# Tuning a minibinder against a DUF3000 protein

The starting design is a 65-residue minibinder that lays three strands and their loops against a mostly helical surface. Its target is a DUF3000 domain-containing protein from Propionibacteriaceae, possibly just one domain of it.

Target sequence: MTERVLVCVPVDTDQARQIARGHRIDDPLQAFTAGPLLYETFGLQPSDDEEAEYATLLLAGLWGLIHHGQRLVLTAMVDPQTLSPGEETPNGGVTLAGLGAGSVEAWFSDDDQAPIEAVCAAVGGLELDEAWELPEVAALHADHDLAWHSVTELPEE

Starting binder: SAVEELKREIRRKLEEGMSVEEVVEEVPEEARISLIELFGRGRILVIGTVDGKKLIVTIDLEKKR

Computed backbone of the complex, before any changes:
Amino acid sequence: MTERVLVCVPVDTDQARQIARGHRIDDPLQAFTAGPLLYETFGLQPSDDEEAEYATLLLAGLWGLIHHGQRLVLTAMVDPQTLSPGEETPNGGVTLAGLGAGSVEAWFSDDDQAPIEAVCAAVGGLELDEAWELPEVAALHADHDLAWHSVTELPEE
Amino acid sequence: SAVEELKREIRRKLEEGMSVEEVVEEVPEEARISLIELFGRGRILVIGTVDGKKLIVTIDLEKKR
């Protein structure tokens, strides 16, 4: 019996389409999980799992904003053997060895009211920790919650 | 700690009847935080940085009533 781990996977539009169509993404992916180093970074107690998961989601979203130009985050339950050390370790970052569509449970995205183009311009070229401290990012988080969607709503087109 | 003290102040102001927007306006200049209402009015998420250190905490207002 294999224990599964929740990960947040920032993806681009083409990757999201592959998942929506039931395909596997075979290439390694940047992902984020609420591991012990994330707890240390945010000073969290073991009982703060909701905070840890929310921080994980927002860090994944911000990473996607920097690297993909949008906040589009898949959530998935994966075999921990598919996770290995990667970039952004203090922020919960891990490398995910591919992603099967059957592992994806939901996705998060911005609505059309979020000023994504402007925030992308502000975070362009920054490291994740630098972007996290920007007032534009704080405003994005305060004013524009990421919207939860079931995986069945993911656009195939 | 600075995080616990900030959490206490934010809770106090919200319990006194200040809106989330009013509380954000009173947060010290050196803090880069957001207050997010989660799933109704009973839970406020405080997220961001204070003095270069990341933070995320929740404040459950319903437990105060």

Binder I56 sits among target F42, L44, E51, Y54 and A55, and binder I47 meets target L58 and W132. Binder R43 and K54 form salt bridges with target E50 and D129, respectively. All structures here are computed, so every effect on binding is a prediction and not a measurement.

Each candidate mutates the running best, initially the starting design, and its mutations carry forward only if it takes over. Residues belong to the binder unless marked as the target's.

## S to L at position 34, I to H at position 56

Problem: On the first strand, S34 hydrogen-bonds to the backbone of target A138. On the third, I56 nestles among target F42, L44 and Y54. How do leucine and histidine fare?

Solution: Predicted binding is reduced, and the candidate cannot be placed reliably. Losing a hydroxyl and putting a polar ring in a greasy site could each be responsible.

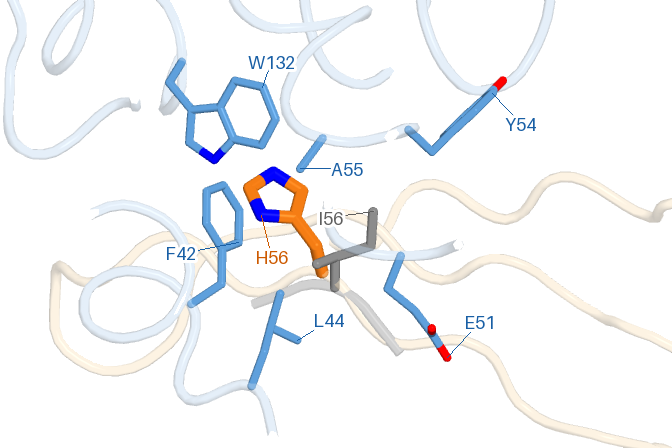
I to H at position 56, overlaid on the earlier pose, with the old side chain gray, the new one orange and target residues including F42, L44 and Y54 blue. In every panel, a dashed line is a polar contact in that particular model; a bond that most other predictions lack is treated as absent in the text.

## I to S at position 33, K to E at position 54, L to E at position 55

Problem: I33 grazes target A138, and L55 grazes target F42. Loop residue K54 lies against target T41, F42 and W132 while pairing with target D129. What follows from these mutations?

Solution: The modelled interface deteriorates, leaving no dependable pose. Charge reversal beside target D129 is a plausible cause, though it is not isolated.

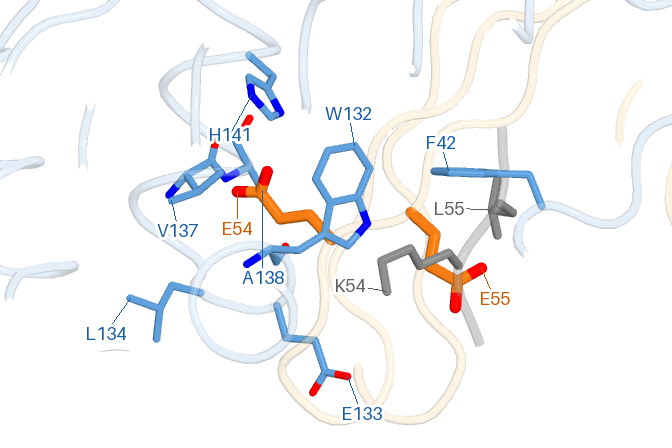
K to E at position 54 and L to E at position 55, overlaid on the earlier pose near target F42 and W132.

## R to E at position 32, T to M at position 58

Problem: Loop residue R32 brushes target E133 and P135, while T58 on the third strand hydrogen-bonds to target E51. What do glutamate and methionine do?

Solution: Predicted binding is greatly improved, and this becomes the running best. E32 settles against target P135 and A138. M58 rests on target E51 and hydrogen-bonds to it through the backbone. Closer packing may explain the gain, but neither mutation can claim it alone.

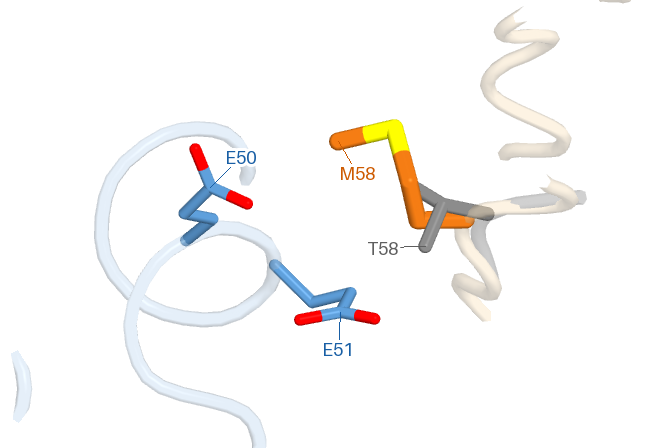
T to M at position 58, beside target E50 and E51.

## T to S at position 49, G to E at position 52

Problem: In one loop, T49 leans on target E133 and G52 skims it. Does affinity shift with a smaller hydroxyl residue and an added acid?

Solution: The pair is expected to enhance affinity and carries forward. S49 touches the target only lightly, E52 contacts target E133 despite their like charges, and M58 now reaches target E50. The added packing may help, but these contacts offer no clear explanation.

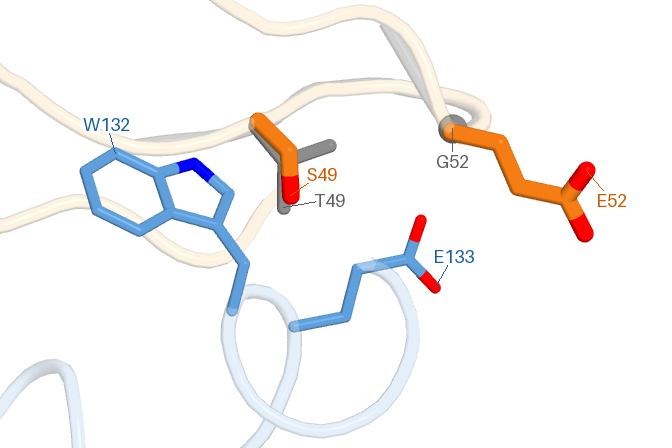
T to S at position 49 and G to E at position 52, with target W132 and E133.

## L to Q at position 38, L to M at position 45

Problem: L38 and L45, on the first and second strands, both rest on target Y54. How does that ring receive glutamine and methionine?

Solution: The modelled interface deteriorates sharply. M45 stays on the ring, but Q38 finds no lasting partner. E32 also leaves target P135 and I47 leaves target L58, suggesting a looser fit overall.

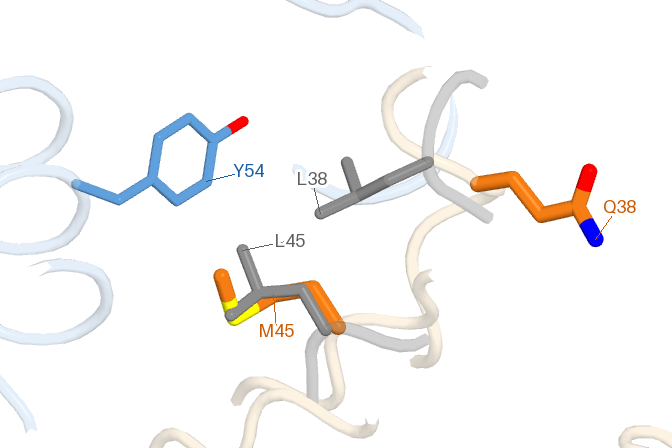
L to Q at position 38 and L to M at position 45, around target Y54.

## L to Q at position 38, L to V at position 45, I to V at position 59

Problem: The same leucines flank target Y54, while I59 on the third strand has no regular target contact. What happens with this combination?

Solution: Predicted binding is improved, giving a new running best. Q38 hydrogen-bonds to target D145, V45 keeps target Y54, and I36 gains both. S49 hydrogen-bonds to target E133 as E52 draws away, while V59 stays off the interface. Both this candidate and the previous one carry Q38, so the valines make the difference, perhaps because compact V45 lets its neighbours settle.

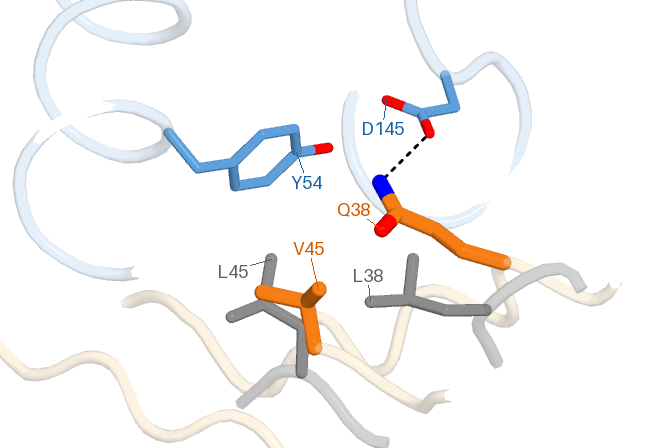
L to Q at position 38 and L to V at position 45, with target Y54 and D145.

## L to I at position 35, G to S at position 48, L to V at position 55

Problem: L35 and L55 lightly touch target A142 and F42, respectively. The backbone of loop residue G48 hydrogen-bonds to target W132. How much do these modest mutations matter?

Solution: Predicted binding is greatly reduced, with no trustworthy placement. Glycine may allow a turn that serine cannot easily make, although the other mutations could contribute.

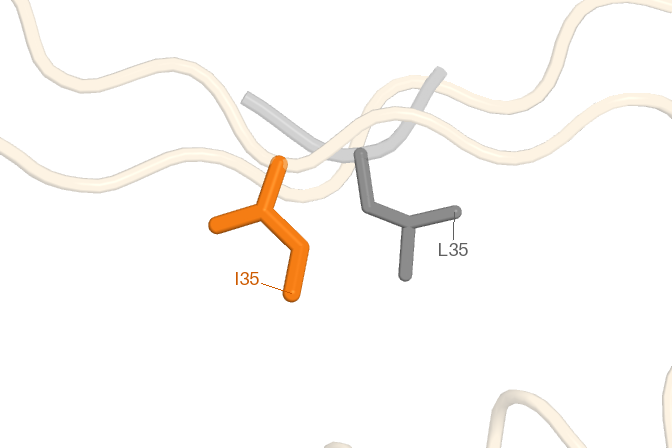
L to I at position 35, with no target residue near enough to draw.

## S to E at position 34, L to I at position 35, K to R at position 54

Problem: S34 bonds to the backbone of target A138, and L35 grazes target A142. K54 now hydrogen-bonds to target N91 as well as pairing with target D129. What is the effect?

Solution: These mutations are expected to reduce affinity substantially. R54 preserves lysine's contacts, but E34 lacks serine's hydrogen bond, I35 loses touch, and I36 leaves target Y54 and D145. A displaced first strand seems to outweigh new polar contacts from K7 and R11.

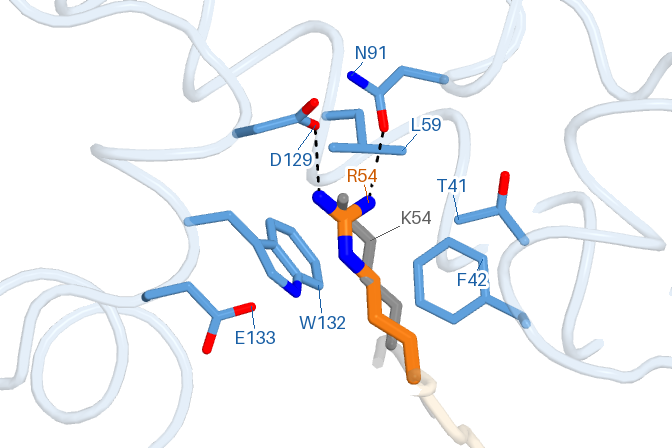
K to R at position 54, among target F42, N91, D129 and W132.

## L to I at position 35, R to E at position 43

Problem: L35 is peripheral, near target A142, and R43 on the second strand pairs with target E50. Where do an isomer and a charge reversal lead?

Solution: The modelled interface deteriorates markedly. E43 puts a negative charge beside target E50, and S49 loses its hydrogen bond. Repulsion is the likely cause, though I35, still only grazing the target, cannot be cleared.

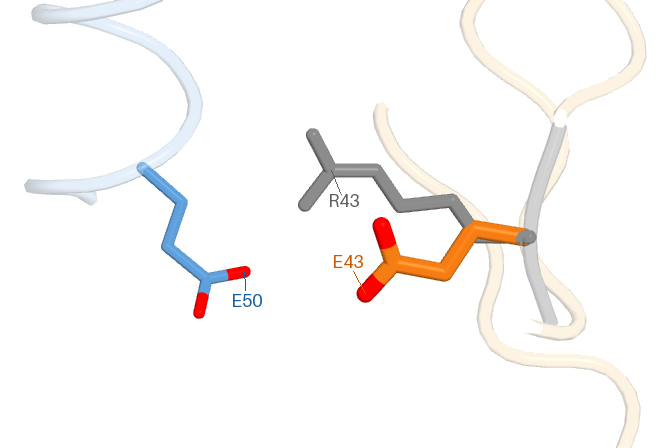
R to E at position 43, facing target E50.

## S to D at position 34, K to L at position 54

Problem: S34 bonds to the backbone of target A138, while K54 combines packing with bonds to target N91 and D129. What do aspartate and leucine offer?

Solution: Predicted binding is reduced steeply, and the pose becomes uncertain. Leucine cannot form lysine's polar bonds, and aspartate normally cannot donate a hydrogen bond as serine does. Either might account for the loss.

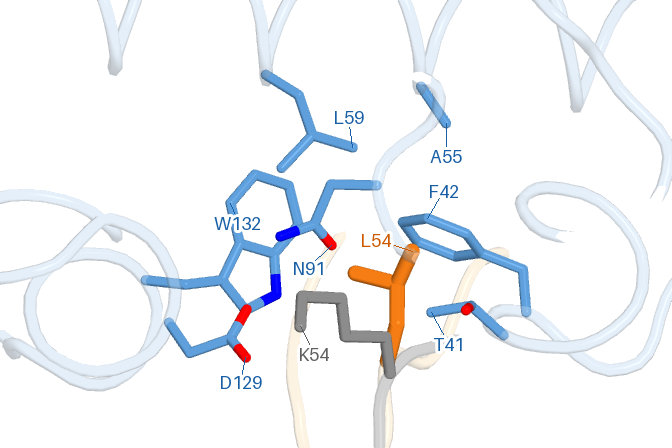
K to L at position 54, overlaid on the earlier pose near target N91, D129 and W132.

## S to T at position 34, I to L at position 36, M to F at position 58

Problem: S34 bonds to target A138, I36 spans target Y54, H141 and D145, and M58 covers target E50, E51 and Y54. How do related side chains compare?

Solution: A large reduction in affinity is expected. F58 keeps methionine's partners, but T34 loses the hydrogen bond, L36 only skims target Y54, and Q38 releases target D145. The first strand appears sensitive to side-chain shape.

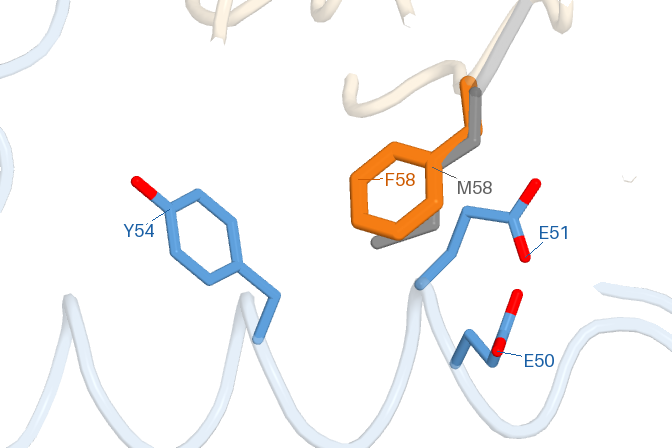
M to F at position 58, against target E50, E51 and Y54.

## I to M at position 36, K to R at position 54, M to L at position 58

Problem: I36 contacts target Y54, H141 and D145, K54 pairs with target D129, and M58 lies along target E51. What results when each keeps its chemical class?

Solution: The modelled interface deteriorates badly. R54 and L58 retain the old contacts and add backbone bonds, but M36 shifts to target A142, and S34 loses its bond to target A138. Again, the first strand may have slipped.

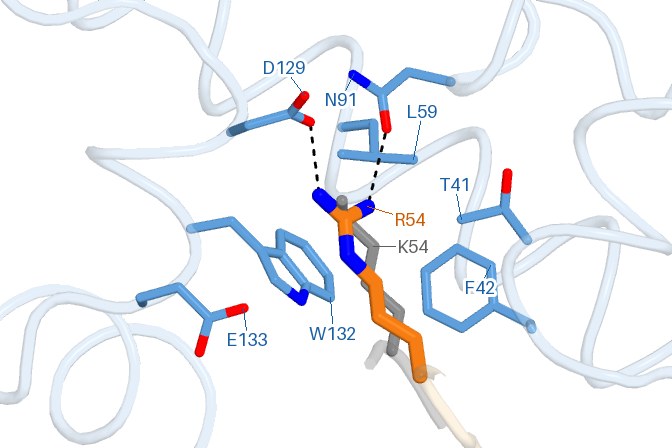
K to R at position 54, with target T41, F42, D129 and W132.

## G to W at position 48, I to K at position 56

Problem: G48 bonds to target W132, and I56 occupies the patch around target F42, L44 and Y54. What do a large ring and a positive charge bring?

Solution: Predicted binding is strongly reduced, and no convincing arrangement emerges. Tryptophan probably crowds the loop, while lysine would bring charge into largely nonpolar surroundings.

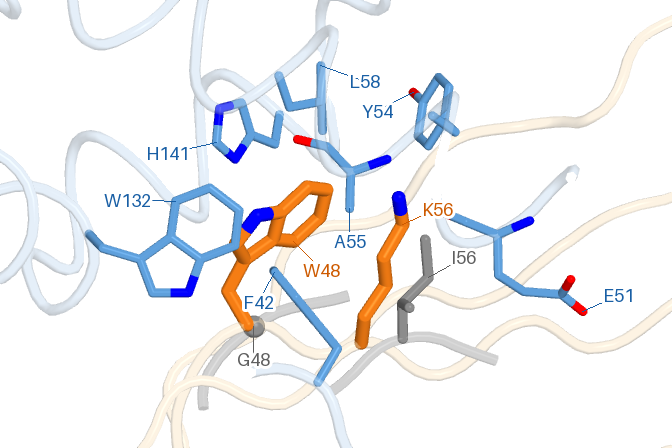
G to W at position 48 and I to K at position 56, overlaid on the earlier pose near target F42, Y54 and W132.

## I to A at position 47, G to V at position 48, K to A at position 54

Problem: I47 on the second strand meets target A55, L58 and W132. G48 and K54 also engage that tryptophan. How does it respond to small nonpolar replacements?

Solution: The mutations are expected to reduce affinity severely, and the binder's position is unresolved. The alanines presumably give up packing and the salt bridge, while valine may strain the turn.

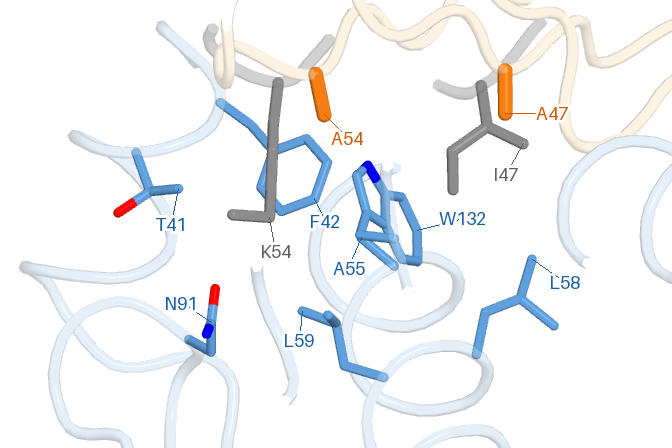
I to A at position 47 and K to A at position 54, overlaid on the earlier pose near target F42, L58 and W132.

## K to F at position 7, E to S at position 32

Problem: K7, in the first helix, brushes target F42 and G43, while E32 rests on target P135. What comes of enlarging one and shortening the other?

Solution: The modelled interface deteriorates considerably. F7 reaches target L44, D48 and E51, but S32 merely grazes target E133. Lost packing at position 32, or a ring beside acidic residues, may outweigh the new contacts.

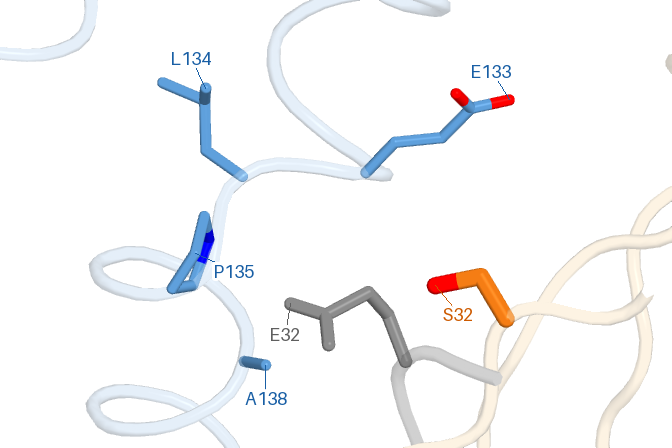
E to S at position 32, near target E133, P135 and A138.

## E to Q at position 52, K to Y at position 54, L to S at position 55

Problem: In this loop, E52 skims target E133, K54 bonds to target N91 and D129, and L55 skims target F42. How do neutral polar residues perform?

Solution: Predicted binding is much reduced, without a credible pose. Tyrosine cannot supply the salt bridge, a possible cause that remains entangled with the other mutations.

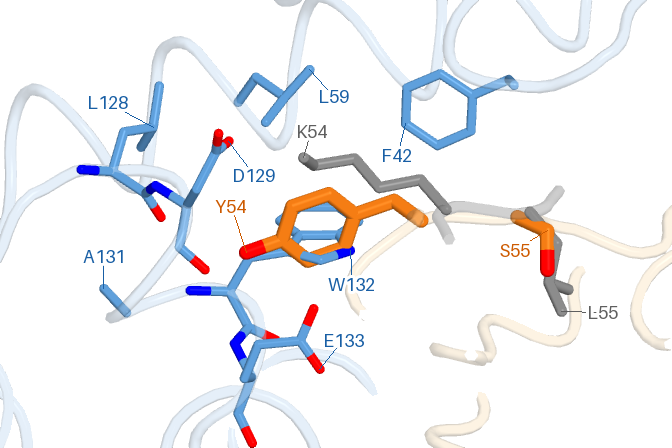
K to Y at position 54 and L to S at position 55, overlaid on the earlier pose near target F42, D129 and W132.

## K to Y at position 7, L to M at position 55

Problem: K7 and L55 both sit at the fringe, by target F42. What difference do tyrosine and methionine make?

Solution: Expected affinity is reduced by a wide margin. Y7 has no stable partner, M55 still grazes target F42, and K53 gains bonds to the backbone of target E40 and T41. The contacts do not explain the drop.

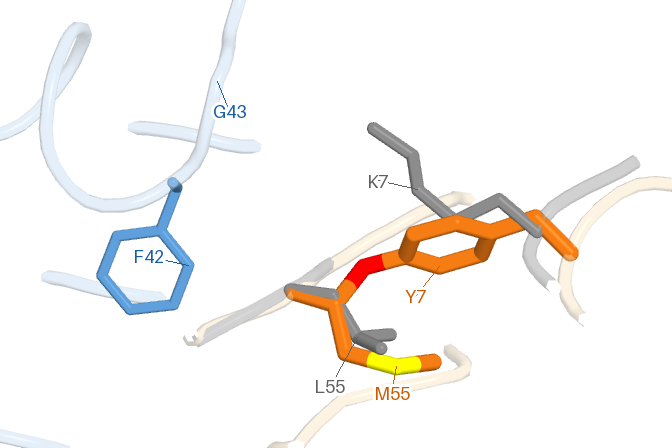
K to Y at position 7 and L to M at position 55, near target F42 and G43.

## L to R at position 35, E to D at position 52

Problem: L35 and E52 make glancing contact with target A142 and E133, respectively. What happens with a new positive charge and a shorter acid?

Solution: The modelled interface deteriorates greatly. R35 just reaches target A138, and D52 is out of contact. S34 loses its hydrogen bond and E32 leaves target P135, hinting at a shift that new bonds from E4, K7 and R11 cannot offset.

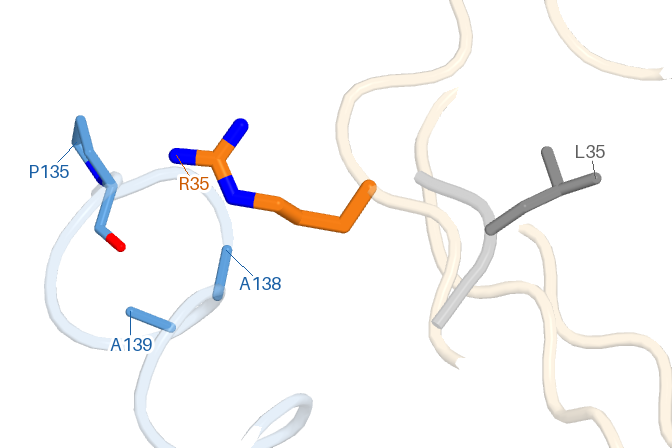
L to R at position 35, with the old binder overlaid on the new pose near target P135, A138 and A139.

## K to S at position 7, L to Q at position 55

Problem: K7 and L55 touch the region around target F42 only faintly. How do uncharged polar side chains fare here?

Solution: Predicted binding is heavily reduced, and the docking is unreliable. Such faint contacts explain little, though these residues may support the binder's own fold.

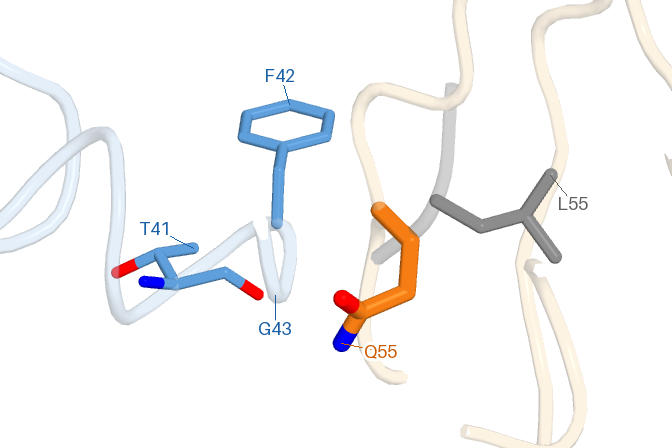
L to Q at position 55, overlaid on the earlier pose near target T41, F42 and G43.

## The resulting design

The best design overall carries E32, Q38, V45, S49, E52, M58 and V59. Its modelled interface is confident, and its predicted binding is greatly improved over the start.

Final binder: SAVEELKREIRRKLEEGMSVEEVVEEVPEEAEISLIEQFGRGRIVVIGSVDEKKLIVMVDLEKKR

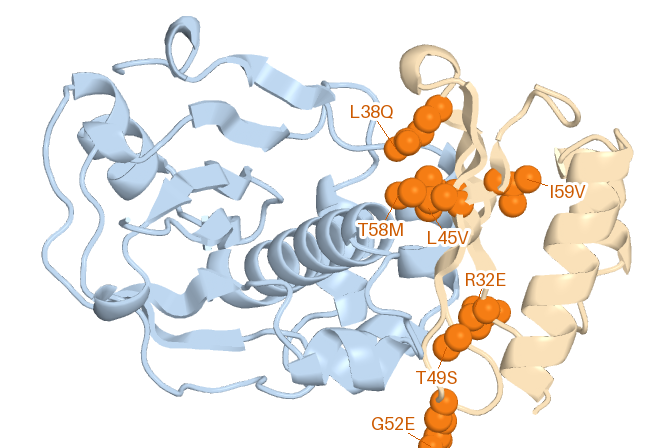
The final complex, with the target pale blue, the binder pale orange and side chains that differ from the start as orange spheres.

## What this target wants

The predictions favor a nonpolar centre, with I47 against target A55, L58 and W132, and I56 among target F42, L44 and Y54. Isoleucine at position 36, valine at 45 and methionine at 58 complete the packing around target Y54.

Around that centre, they favor R43 and K54 opposite target E50 and D129, and glycine at position 48 for the backbone bond to target W132. Small hydroxyl residues suit positions 34 and 49, where serines bond to the backbone of target A138 and to target E133. Q38 adds a bond to target D145, and E32 provides packing against target P135.

The predictions argue against acids at positions 43 and 54, polar residues at 56, any side chain at 48, and even conservative mutations at 34 and 36. Candidates that alter the lightly touching positions 7, 35 and 55 also lose predicted affinity. Because every candidate combines mutations, these preferences are inferences, and no residue's contribution is established alone.